Student: How does a small protein grip a surface where charged side chains, exposed backbone and hydrophobic patches lie close together? Polar groups need partners to replace their water, while nonpolar ones need cover. The target here is the ferric uptake regulation protein from Actinomycetota.

Target sequence: MIVVAKPLRTTKQRTAILGALESAQDFMTAQQLHDLLRADGESVGLATVYRNMQPLVDAGLVDVIITDSGEAIYRQCTTESHHHHLVCRTCGKTIEFLPPELEGWANKVAEENGFTQIEHTLEIFGLCPDCSASSAAK

Starting minibinder, 88 residues: GSRVVTIRARLRDRRDGRIYNERAIVRIIEEGEDVRIIAREYSEDGRVLFEDEESIEGELDRENVRFIVDIYRRRWLQKYEVLEAEEQ

Structure prediction before any mutation:
């Protein structure tokens, strides 16, 4: 009996993508991720990066945020606790936070309306101090 | 089979407001169950600004061509406001 294993090429590509996200630590677009991969000497193409993002998000390995412009930005998922993000929309600087007051409010709203098995997200977008200073100086 | 899409764009650099005219040429070539993608971006004077080549699974159909071309159109949005763009 011969067992046919899945091609390792896709797994290797996903490992490279995850490694780049780990080293970056900030949220980034697929294009920025592709730039980083090329700078690191990886041969992963832009279309390959795009095709792997949703599977990695679905697998719980990558977090995704949709910006105001509709662009997706990605970060390696940390699995220890539920976190929210404050993100600079210009440079991607990210601060993780877990506000207990907001968590309580979200749960209360769900309970008051009879919802169960809830999930929520909160991302706050703005300009970091450096980008705010640059914008004001123009 | 193959498909070639040329995109010409008039762009404003977000950093300094200067206007640039660039082209992207995306060639998509059927290779069995894969397509090979060859993409290049050029300045107005013909210098290659970006180049990428890869193969992905998929067919040479309208949906896949649109997906691939849209990837390269979105590249300009990193640095530029797109003032005008044409595909051929």
């Amino acid at each position: 009996m011969i067992v046919v294993a899945k091609p390792l090429r896709t797994t290797k590509q996903r490992t490279a993508i995850l490694g780049a996200l780990e080293s970056a630590q900030d949220f980034m677009t697929a294009q920025q991720l592709h730039d980083l991969l090329r700078a690191d000497g990886e041969s992963v193409g832009l279309a390959t990066v795009y095709r792997n993002m949703q599977p990695l998000v679905d697998a719980g390995l990558v977090d995704v945020i949709i910006t105001d412009s509709g662009e997706a930005i990605y970060r390696q998922c940390t699995t220890e606790s539920h976190h929210h993000h404050l993100v600079c929309r210009t440079c991607g600087k990210t601060i993780e936070f877990l506000p207990p007051e907001l968590e309580g409010w979200a749960n209360k709203v769900a309970e008051e309306n009879g919802f169960t098995q809830i999930e929520h997200t909160l991302e706050i977008f703005g300009l970091c101090p450096d980008c705010s200073a640059s914008s004001a100086a123009k | 089979g193959s498909r070639v899409v040329t995109i010409r764009a008039r762009l404003r650099d977000r950093r300094d407001g200067r206007i640039y005219n660039e082209r992207a040429i995306v060639r998509i070539i059927e290779e069995g169950e894969d397509v090979r993608i060859i993409a290049r971006e050029y300045s107005e004077d013909g210098r290659v600004l970006f180049e990428d080549e890869e193969s992905i699974e998929g067919e040479l159909d309208r949906e896949n061509v649109r997906f691939i071309v849209d990837i390269y159109r979105r590249r300009w949005l990193q640095k530029y406001e797109v003032l005008e763009a044409e595909e051929q």

Tutor: All structures and effects here are computed, with outcomes drawn from interface scores rather than experiments. Each step is compared with the current lead, initially the starting design. I mark target residues as such; the rest are the binder's.

Student: The first step is p.Phe50Asp with p.Ile56Tyr, both on strand 4. Phe50 rests against target His34 and Arg38, and Ile56 against target Ala47. What happens?

Tutor: The pair is predicted to be tolerated, ranking about level, so the starting design stays. Asp50 forms a salt bridge with target Arg38. Tyr56 lies against target Arg51, which loses its hydrogen bond to the Glu57 backbone. Gains and losses may cancel.

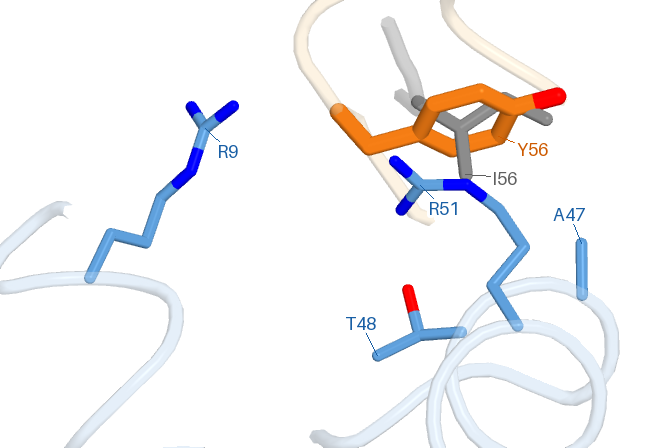
The p.Ile56Tyr change near target Ala47 and Arg51, with the old side chain gray, the new one orange and target residues blue. Here and below, any dashes link polar atoms that lie close in one sampled model; only those that persist from model to model count as bonds in the text.

Student: What about p.Glu51Ala with p.Ile71Val? Glu51 on strand 4 bonds through its backbone to target Arg38, and Ile71 on helix 1 covers target Leu46, Ala47 and Tyr50.

Tutor: This ranks higher and becomes the current lead. Both new residues keep those contacts, and Arg74 reaches target Tyr50, although Phe50 leaves target Arg38. The smaller valine may let the helix settle better, but neither change is isolated.

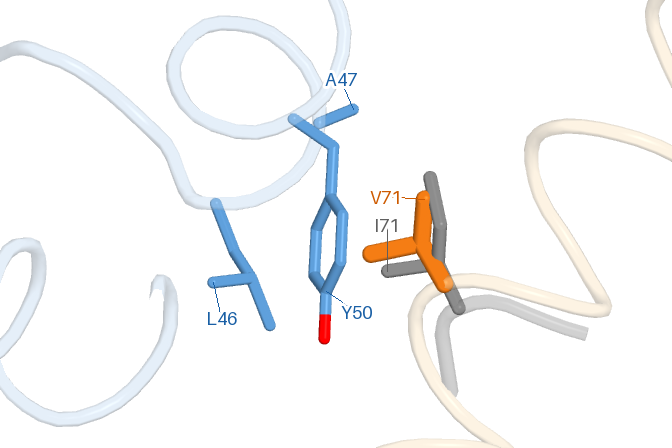
The p.Ile71Val change beside target Leu46, Ala47 and Tyr50.

Student: Next come p.Ile37Phe, p.Phe50Tyr and p.Ser55Trp. Ile37 on strand 3 grazes target Ala47, Phe50 contacts target His34, and Ser55 on strand 4 brushes target Arg9 and Thr48.

Tutor: The set is predicted to be severely damaging. No reliable binding arrangement emerges, so new contacts cannot be assigned. All three side chains grow, which suggests crowding.

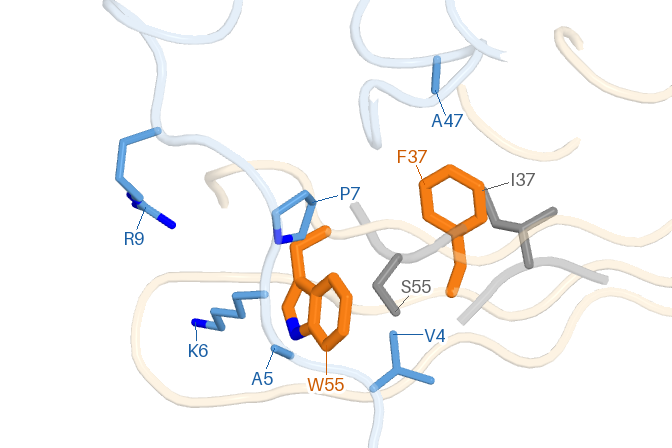
The p.Ser55Trp and p.Ile37Phe changes with target Lys6, Arg9 and Ala47.

Student: And p.Ile56Leu, p.Glu57Arg and p.Val71Ile? Ile56 touches target Ala47, the Glu57 backbone on strand 4 bonds to target Arg51, and Val71 covers target Leu46, Ala47 and Tyr50.

Tutor: That variant is inferior by the score. Leu56 adds contact with target Thr48 and Arg51, while the other two keep their partners, so the contacts do not explain the drop. Arginine may be unwelcome near the target's positive charges, or isoleucine may fit less well than valine.

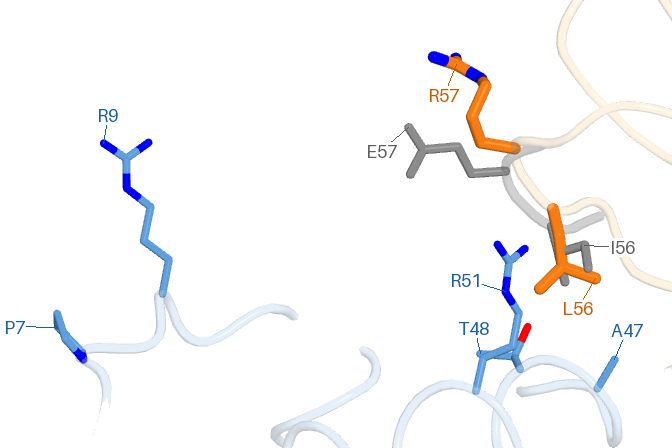
The p.Ile56Leu and p.Glu57Arg changes with target Arg9, Ala47, Thr48 and Arg51.

Student: How do p.Phe50Gln and p.Val71Phe fare? Phe50 leans on target His34, and Val71 sits on the patch around target Leu46.

Tutor: They rank lower. Gln50 has no stable partner, and although Phe71 keeps the patch, the binder shifts. It gains hydrogen bonds to target Thr11, Gln13 and Thr48, but loses those to target Leu46 and Arg51 and a salt bridge to target Arg9. A ring removed at one site and added at another may tilt it.

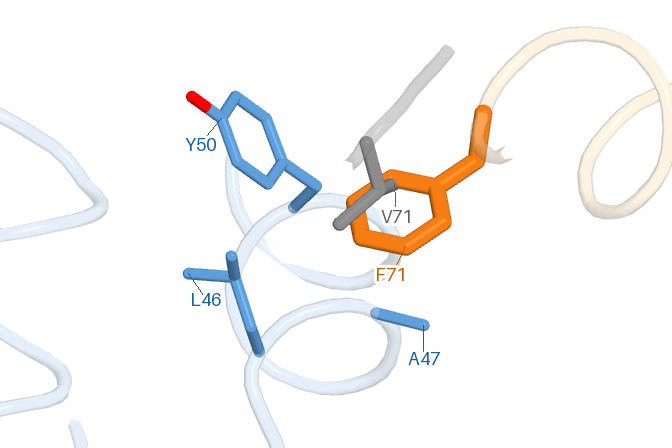
The p.Val71Phe change beside target Leu46, Ala47 and Tyr50.

Student: Consider p.Asp52Glu with p.Ala85Ile. Asp52 on strand 4 hydrogen-bonds to the backbone of target Leu46, while Ala85 on strand 5 has no consistent contact.

Tutor: This is computed to be favorable, and both changes carry forward. Glu52 keeps that bond, adds one to target His34 and lies against target Gly45. Phe50 regains target Arg38, while Tyr72 eases off target Leu46. Ile85 stays out of contact, so glutamate's extra reach is the likelier explanation, though it is not tested alone.

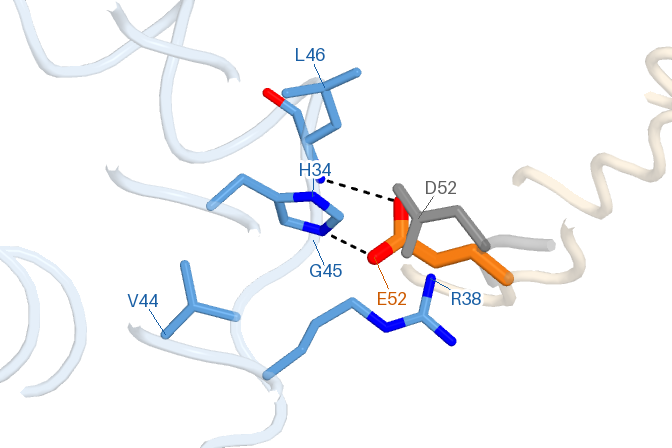
The p.Asp52Glu change with target His34, Arg38, Gly45 and Leu46.

Student: What follows from p.Glu52Gly, p.Ile56Tyr and p.Glu57Gln? Glu52 engages target His34, Gly45 and Leu46, Ile56 meets target Ala47, and the Glu57 backbone holds target Arg51.

Tutor: The design ranks far lower. Gly52 loses those contacts, Tyr56 moves onto target Arg51, and Gln57 only skims target Arg9 and Arg51. Salt bridges to target Lys6 also go. Tyr56 is tolerated in the first step's pairing, so I suspect the missing Glu52 side chain.

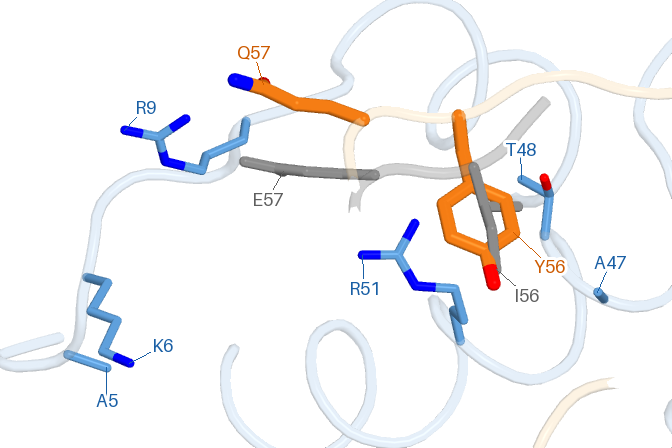
The p.Ile56Tyr and p.Glu57Gln changes with target Lys6, Arg9, Ala47 and Arg51.

Student: Take p.Ile56Asp with p.Phe67Gln. Ile56 contacts target Ala47, and Phe67 on helix 1 lies across target Tyr50 and Arg51.

Tutor: These are computed to be strongly unfavorable. Asp56 touches target Thr48 and pairs with the charge of target Arg51, which Gln67 hardly reaches. Salt bridges to target Lys6 and Arg9 disappear. The new ion pair apparently cannot repay those losses and the lost nonpolar cover.

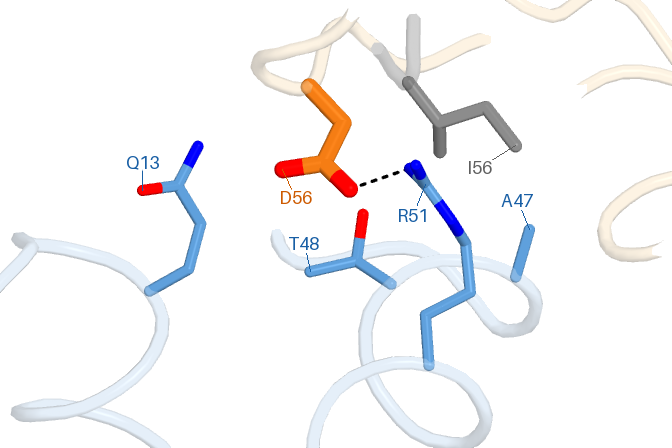
The p.Ile56Asp change with target Ala47, Thr48 and Arg51.

Student: What of p.Phe50Arg, p.Ser55Asp and p.Ile56Phe? Phe50 rests on target His34 and Arg38, Ser55 grazes target Thr48, and Ile56 meets target Ala47.

Tutor: By the score, this is inferior. Arg50 forms a salt bridge with target Asp35, Asp55 remains marginal, and Phe56 spreads over target Ala47, Thr48 and Arg51. However, Ala51 releases target Arg38, and Glu52 releases target His34 and Gly45. Loosening that stretch of strand may outweigh the additions.

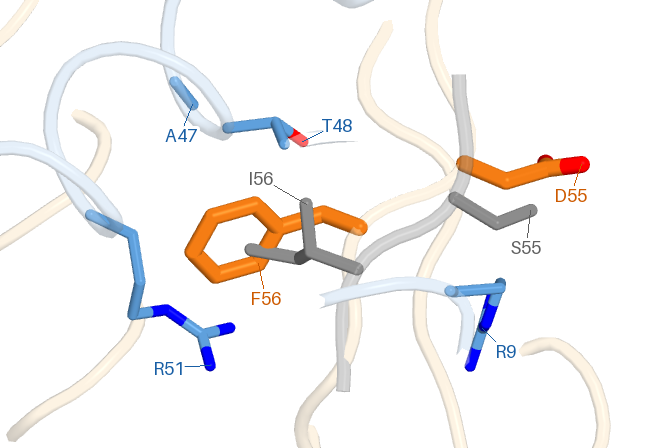
The p.Ile56Phe and p.Ser55Asp changes with target Ala47, Thr48 and Arg51.

Student: Then there is p.Phe67Glu with p.Gln78Met, both on helix 1. Phe67 covers target Tyr50 and Arg51, and Gln78 touches target Gln31.

Tutor: The ranking is essentially unchanged, and the current lead stays. Glu67 gives up target Tyr50 but forms a salt bridge with target Arg51, while Met78 keeps target Gln31. Glu52 also pairs with target Arg38. Charge attraction may compensate for the missing ring.

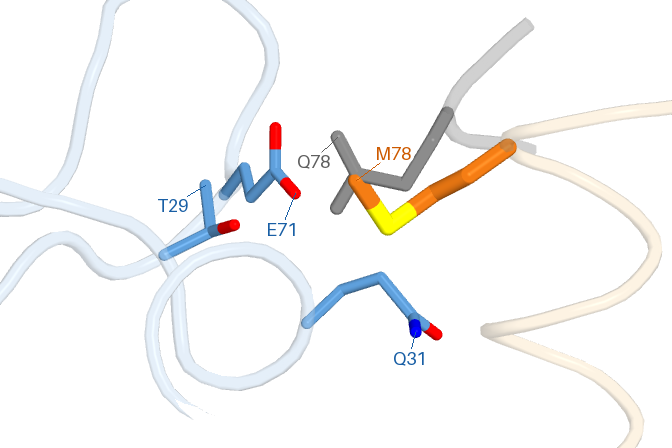
The p.Gln78Met change with target Thr29, Gln31 and Glu71.

Student: How about p.Glu52Gln with p.Glu57Ala? Glu52 contacts target His34, Gly45 and Leu46, and Glu57 makes its backbone bond to target Arg51.

Tutor: The pair is predicted to be damaging. Ala57 preserves its bond, but Gln52 retains only target His34, and neighboring Phe50 and Ala51 lose their contacts. An amide seems a poor substitute for a carboxylate, whose oxygens can both accept hydrogen bonds.

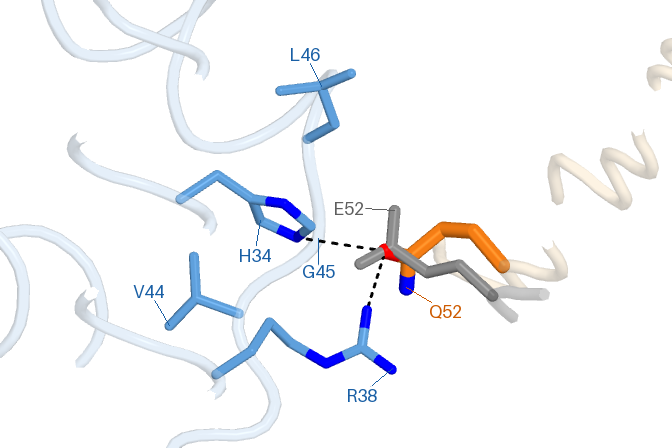
The p.Glu52Gln change with target His34, Arg38, Gly45 and Leu46.

Student: Now p.Glu52Leu, p.Glu54Arg and p.Tyr72Glu. Glu52 has those same partners. Glu54 on strand 4 hydrogen-bonds to the backbone of target Leu46, Ala47 and Thr48, and to that threonine's side chain. Tyr72 on helix 1 brushes target Leu46 and Ala47.

Tutor: This is far inferior by the score, and the binder cannot be placed with confidence. Backbone NH groups at the start of a target helix suit a carboxylate, which neither leucine nor arginine can mimic. That is a plausible cause, though Glu72 may contribute.

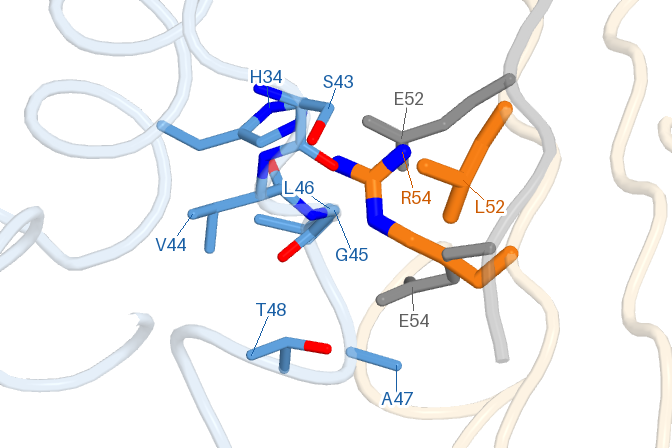
The p.Glu54Arg and p.Glu52Leu changes, overlaid on the earlier design's pose, with target His34 and Gly45 through Thr48.

Student: What does p.Phe67Glu do alongside p.Gln78Glu? Again, Phe67 covers target Tyr50 and Arg51, and Gln78 meets target Gln31.

Tutor: Together they rank much lower. Glu67 again pairs with target Arg51. Glu78 hydrogen-bonds to target Thr29 but sits close to target Glu71, and Phe50 and Ala51 lose target Arg38. This variant differs from the tolerated Glu67 design only at position 78, so glutamate is worse there than methionine, probably through charge repulsion.

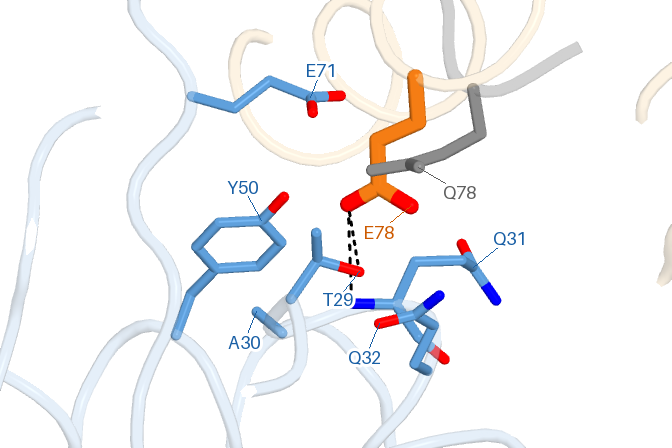
The p.Gln78Glu change with target Thr29, Gln31 and Glu71.

Student: And p.Ile56Asp, p.Glu57Tyr and p.Gln78Ala? The old residues contact target Ala47, Arg51 and Gln31, respectively.

Tutor: The combination is predicted to be highly damaging. The Asp56 backbone bonds to target Gln13, Tyr57 lies over target Ala47, Thr48 and Arg51, and Ala78 scarcely reaches target Gln31. Glu54 loses its bonds to target Leu46 and Ala47, suggesting that the strand is pulled from its seat.

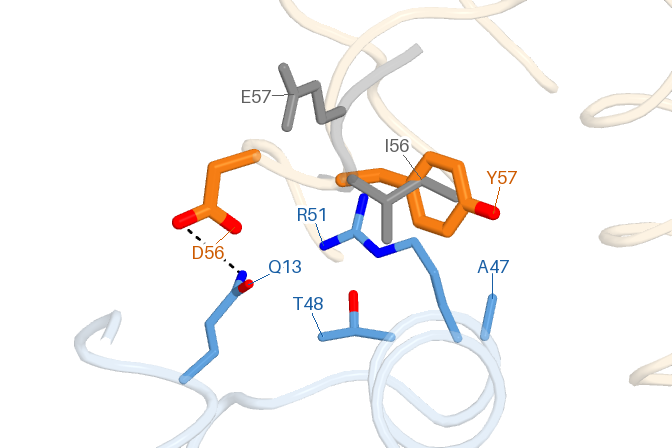
The p.Glu57Tyr and p.Ile56Asp changes with target Gln13, Ala47, Thr48 and Arg51, the old binder overlaid on the new pose.

Student: What happens with p.Ser2Gly, p.Glu57Trp and p.Leu77Lys? Ser2 in a loop and Leu77 on helix 1 have no lasting target contact, and the Glu57 backbone bonds to target Arg51.

Tutor: This is predicted to be advantageous and becomes the current lead. Trp57 keeps the backbone bond, while Gly2 and Lys77 remain out of contact. Glu52 gains a salt bridge to target Arg38 and Tyr72 returns to target Leu46, although salt bridges to target Lys6 go. The benefit may be indirect; the contacts do not single out a change.

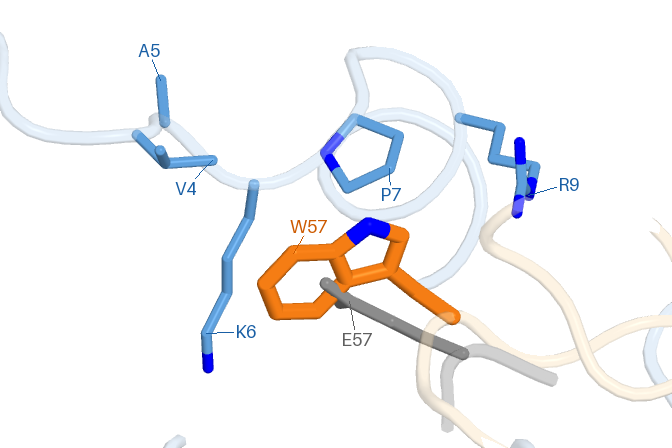
The p.Glu57Trp change with target Val4 through Pro7 and Arg9.

Student: Consider p.Glu52Asp with p.Trp57Pro. Glu52 now engages target His34, Arg38, Gly45 and Leu46, and the Trp57 backbone holds target Arg51.

Tutor: That is computed to be unfavorable. Their hydrogen bonds and salt bridge survive, but Asp52 no longer nestles against target His34 and Gly45. This fits a preference for the longer acid, although proline may also strain the strand.

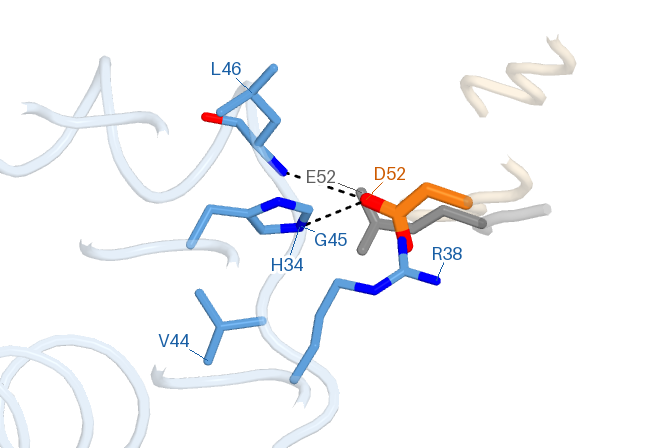
The p.Glu52Asp change with target His34, Arg38, Gly45 and Leu46.

Student: How do p.Glu52Trp and p.Glu54Met fare? Glu52 has the partners just described, and Glu54 spans target Gly45 through Thr48.

Tutor: They rank far lower, with no dependable model of the complex. As in the other step replacing both glutamates, the target's backbone NH groups probably lack acceptors. Tryptophan's bulk could add to the problem.

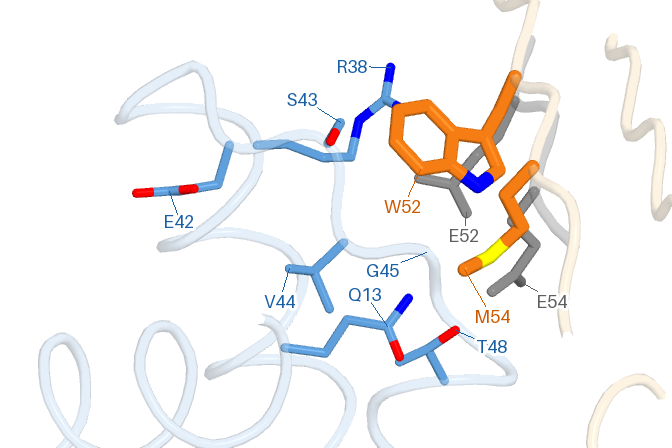
The p.Glu52Trp and p.Glu54Met changes, overlaid on the earlier design's pose, with target Arg38, Gly45 and Thr48.

Student: What about p.Arg74Met with p.Arg75Ile on helix 1? Arg74 leans on target Tyr50, and Arg75 on target Leu46.

Tutor: The result is markedly inferior by the score. Both replacements keep those partners, and Ile75 adds target Gln31, yet Phe50 loses target His34 and Val71 loses target Ala47. The contacts explain so large a drop poorly. Arginine may suit this edge by offering a nonpolar stem with a water-compatible tip.

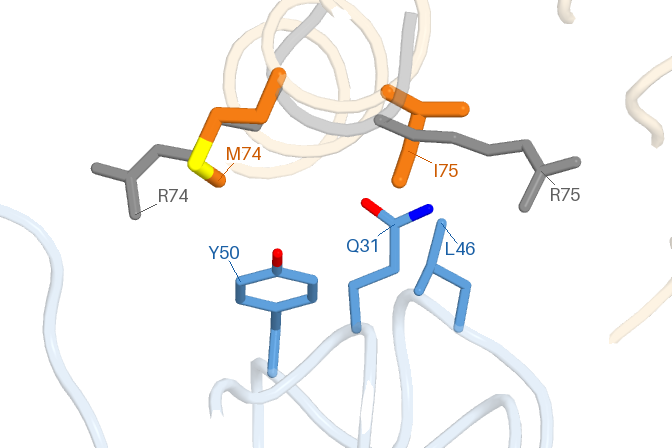
The p.Arg75Ile and p.Arg74Met changes with target Gln31, Leu46 and Tyr50.

Student: Which design is best overall?

Tutor: It is the current lead, carrying p.Ser2Gly, p.Glu51Ala, p.Asp52Glu, p.Glu57Trp, p.Ile71Val, p.Leu77Lys and p.Ala85Ile. It ranks far higher than the start, and its interface is predicted with confidence.

Final sequence: GGRVVTIRARLRDRRDGRIYNERAIVRIIEEGEDVRIIAREYSEDGRVLFAEEESIWGELDRENVRFIVDVYRRRWKQKYEVLEIEEQ

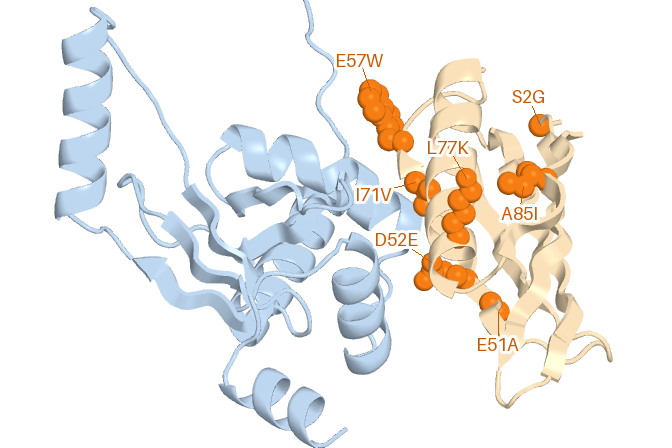
The whole final complex, with the target pale blue, the binder pale orange and side chains that differ from the start as orange spheres.

Student: So what does this target want from a binder?

Tutor: The predictions favor glutamates at binder positions 52 and 54, facing the backbone of target Leu46 through Thr48, with Glu52 also reaching target His34 and Arg38. Positions 51 and 57 bond through their backbones and need not be acidic. Around them, the best design places Phe50 on target His34 and Arg38, Ile56 on target Ala47, and a compact Val71 on target Leu46, Ala47 and Tyr50. Position 67 can meet target Arg51 with a ring or, alongside Met78, an acid. Position 78 does better uncharged, and Arg74 and Arg75 are best kept.

The predictions disfavor removing the carboxylates at 52 and 54, aspartate at 56, extra bulk at 71, enlarging 37, 50 and 55 together, and an acid beside target Glu71. Most of these lessons are inferred from combined changes, but repeatedly a new contact brings no gain when existing ones are lost along with it.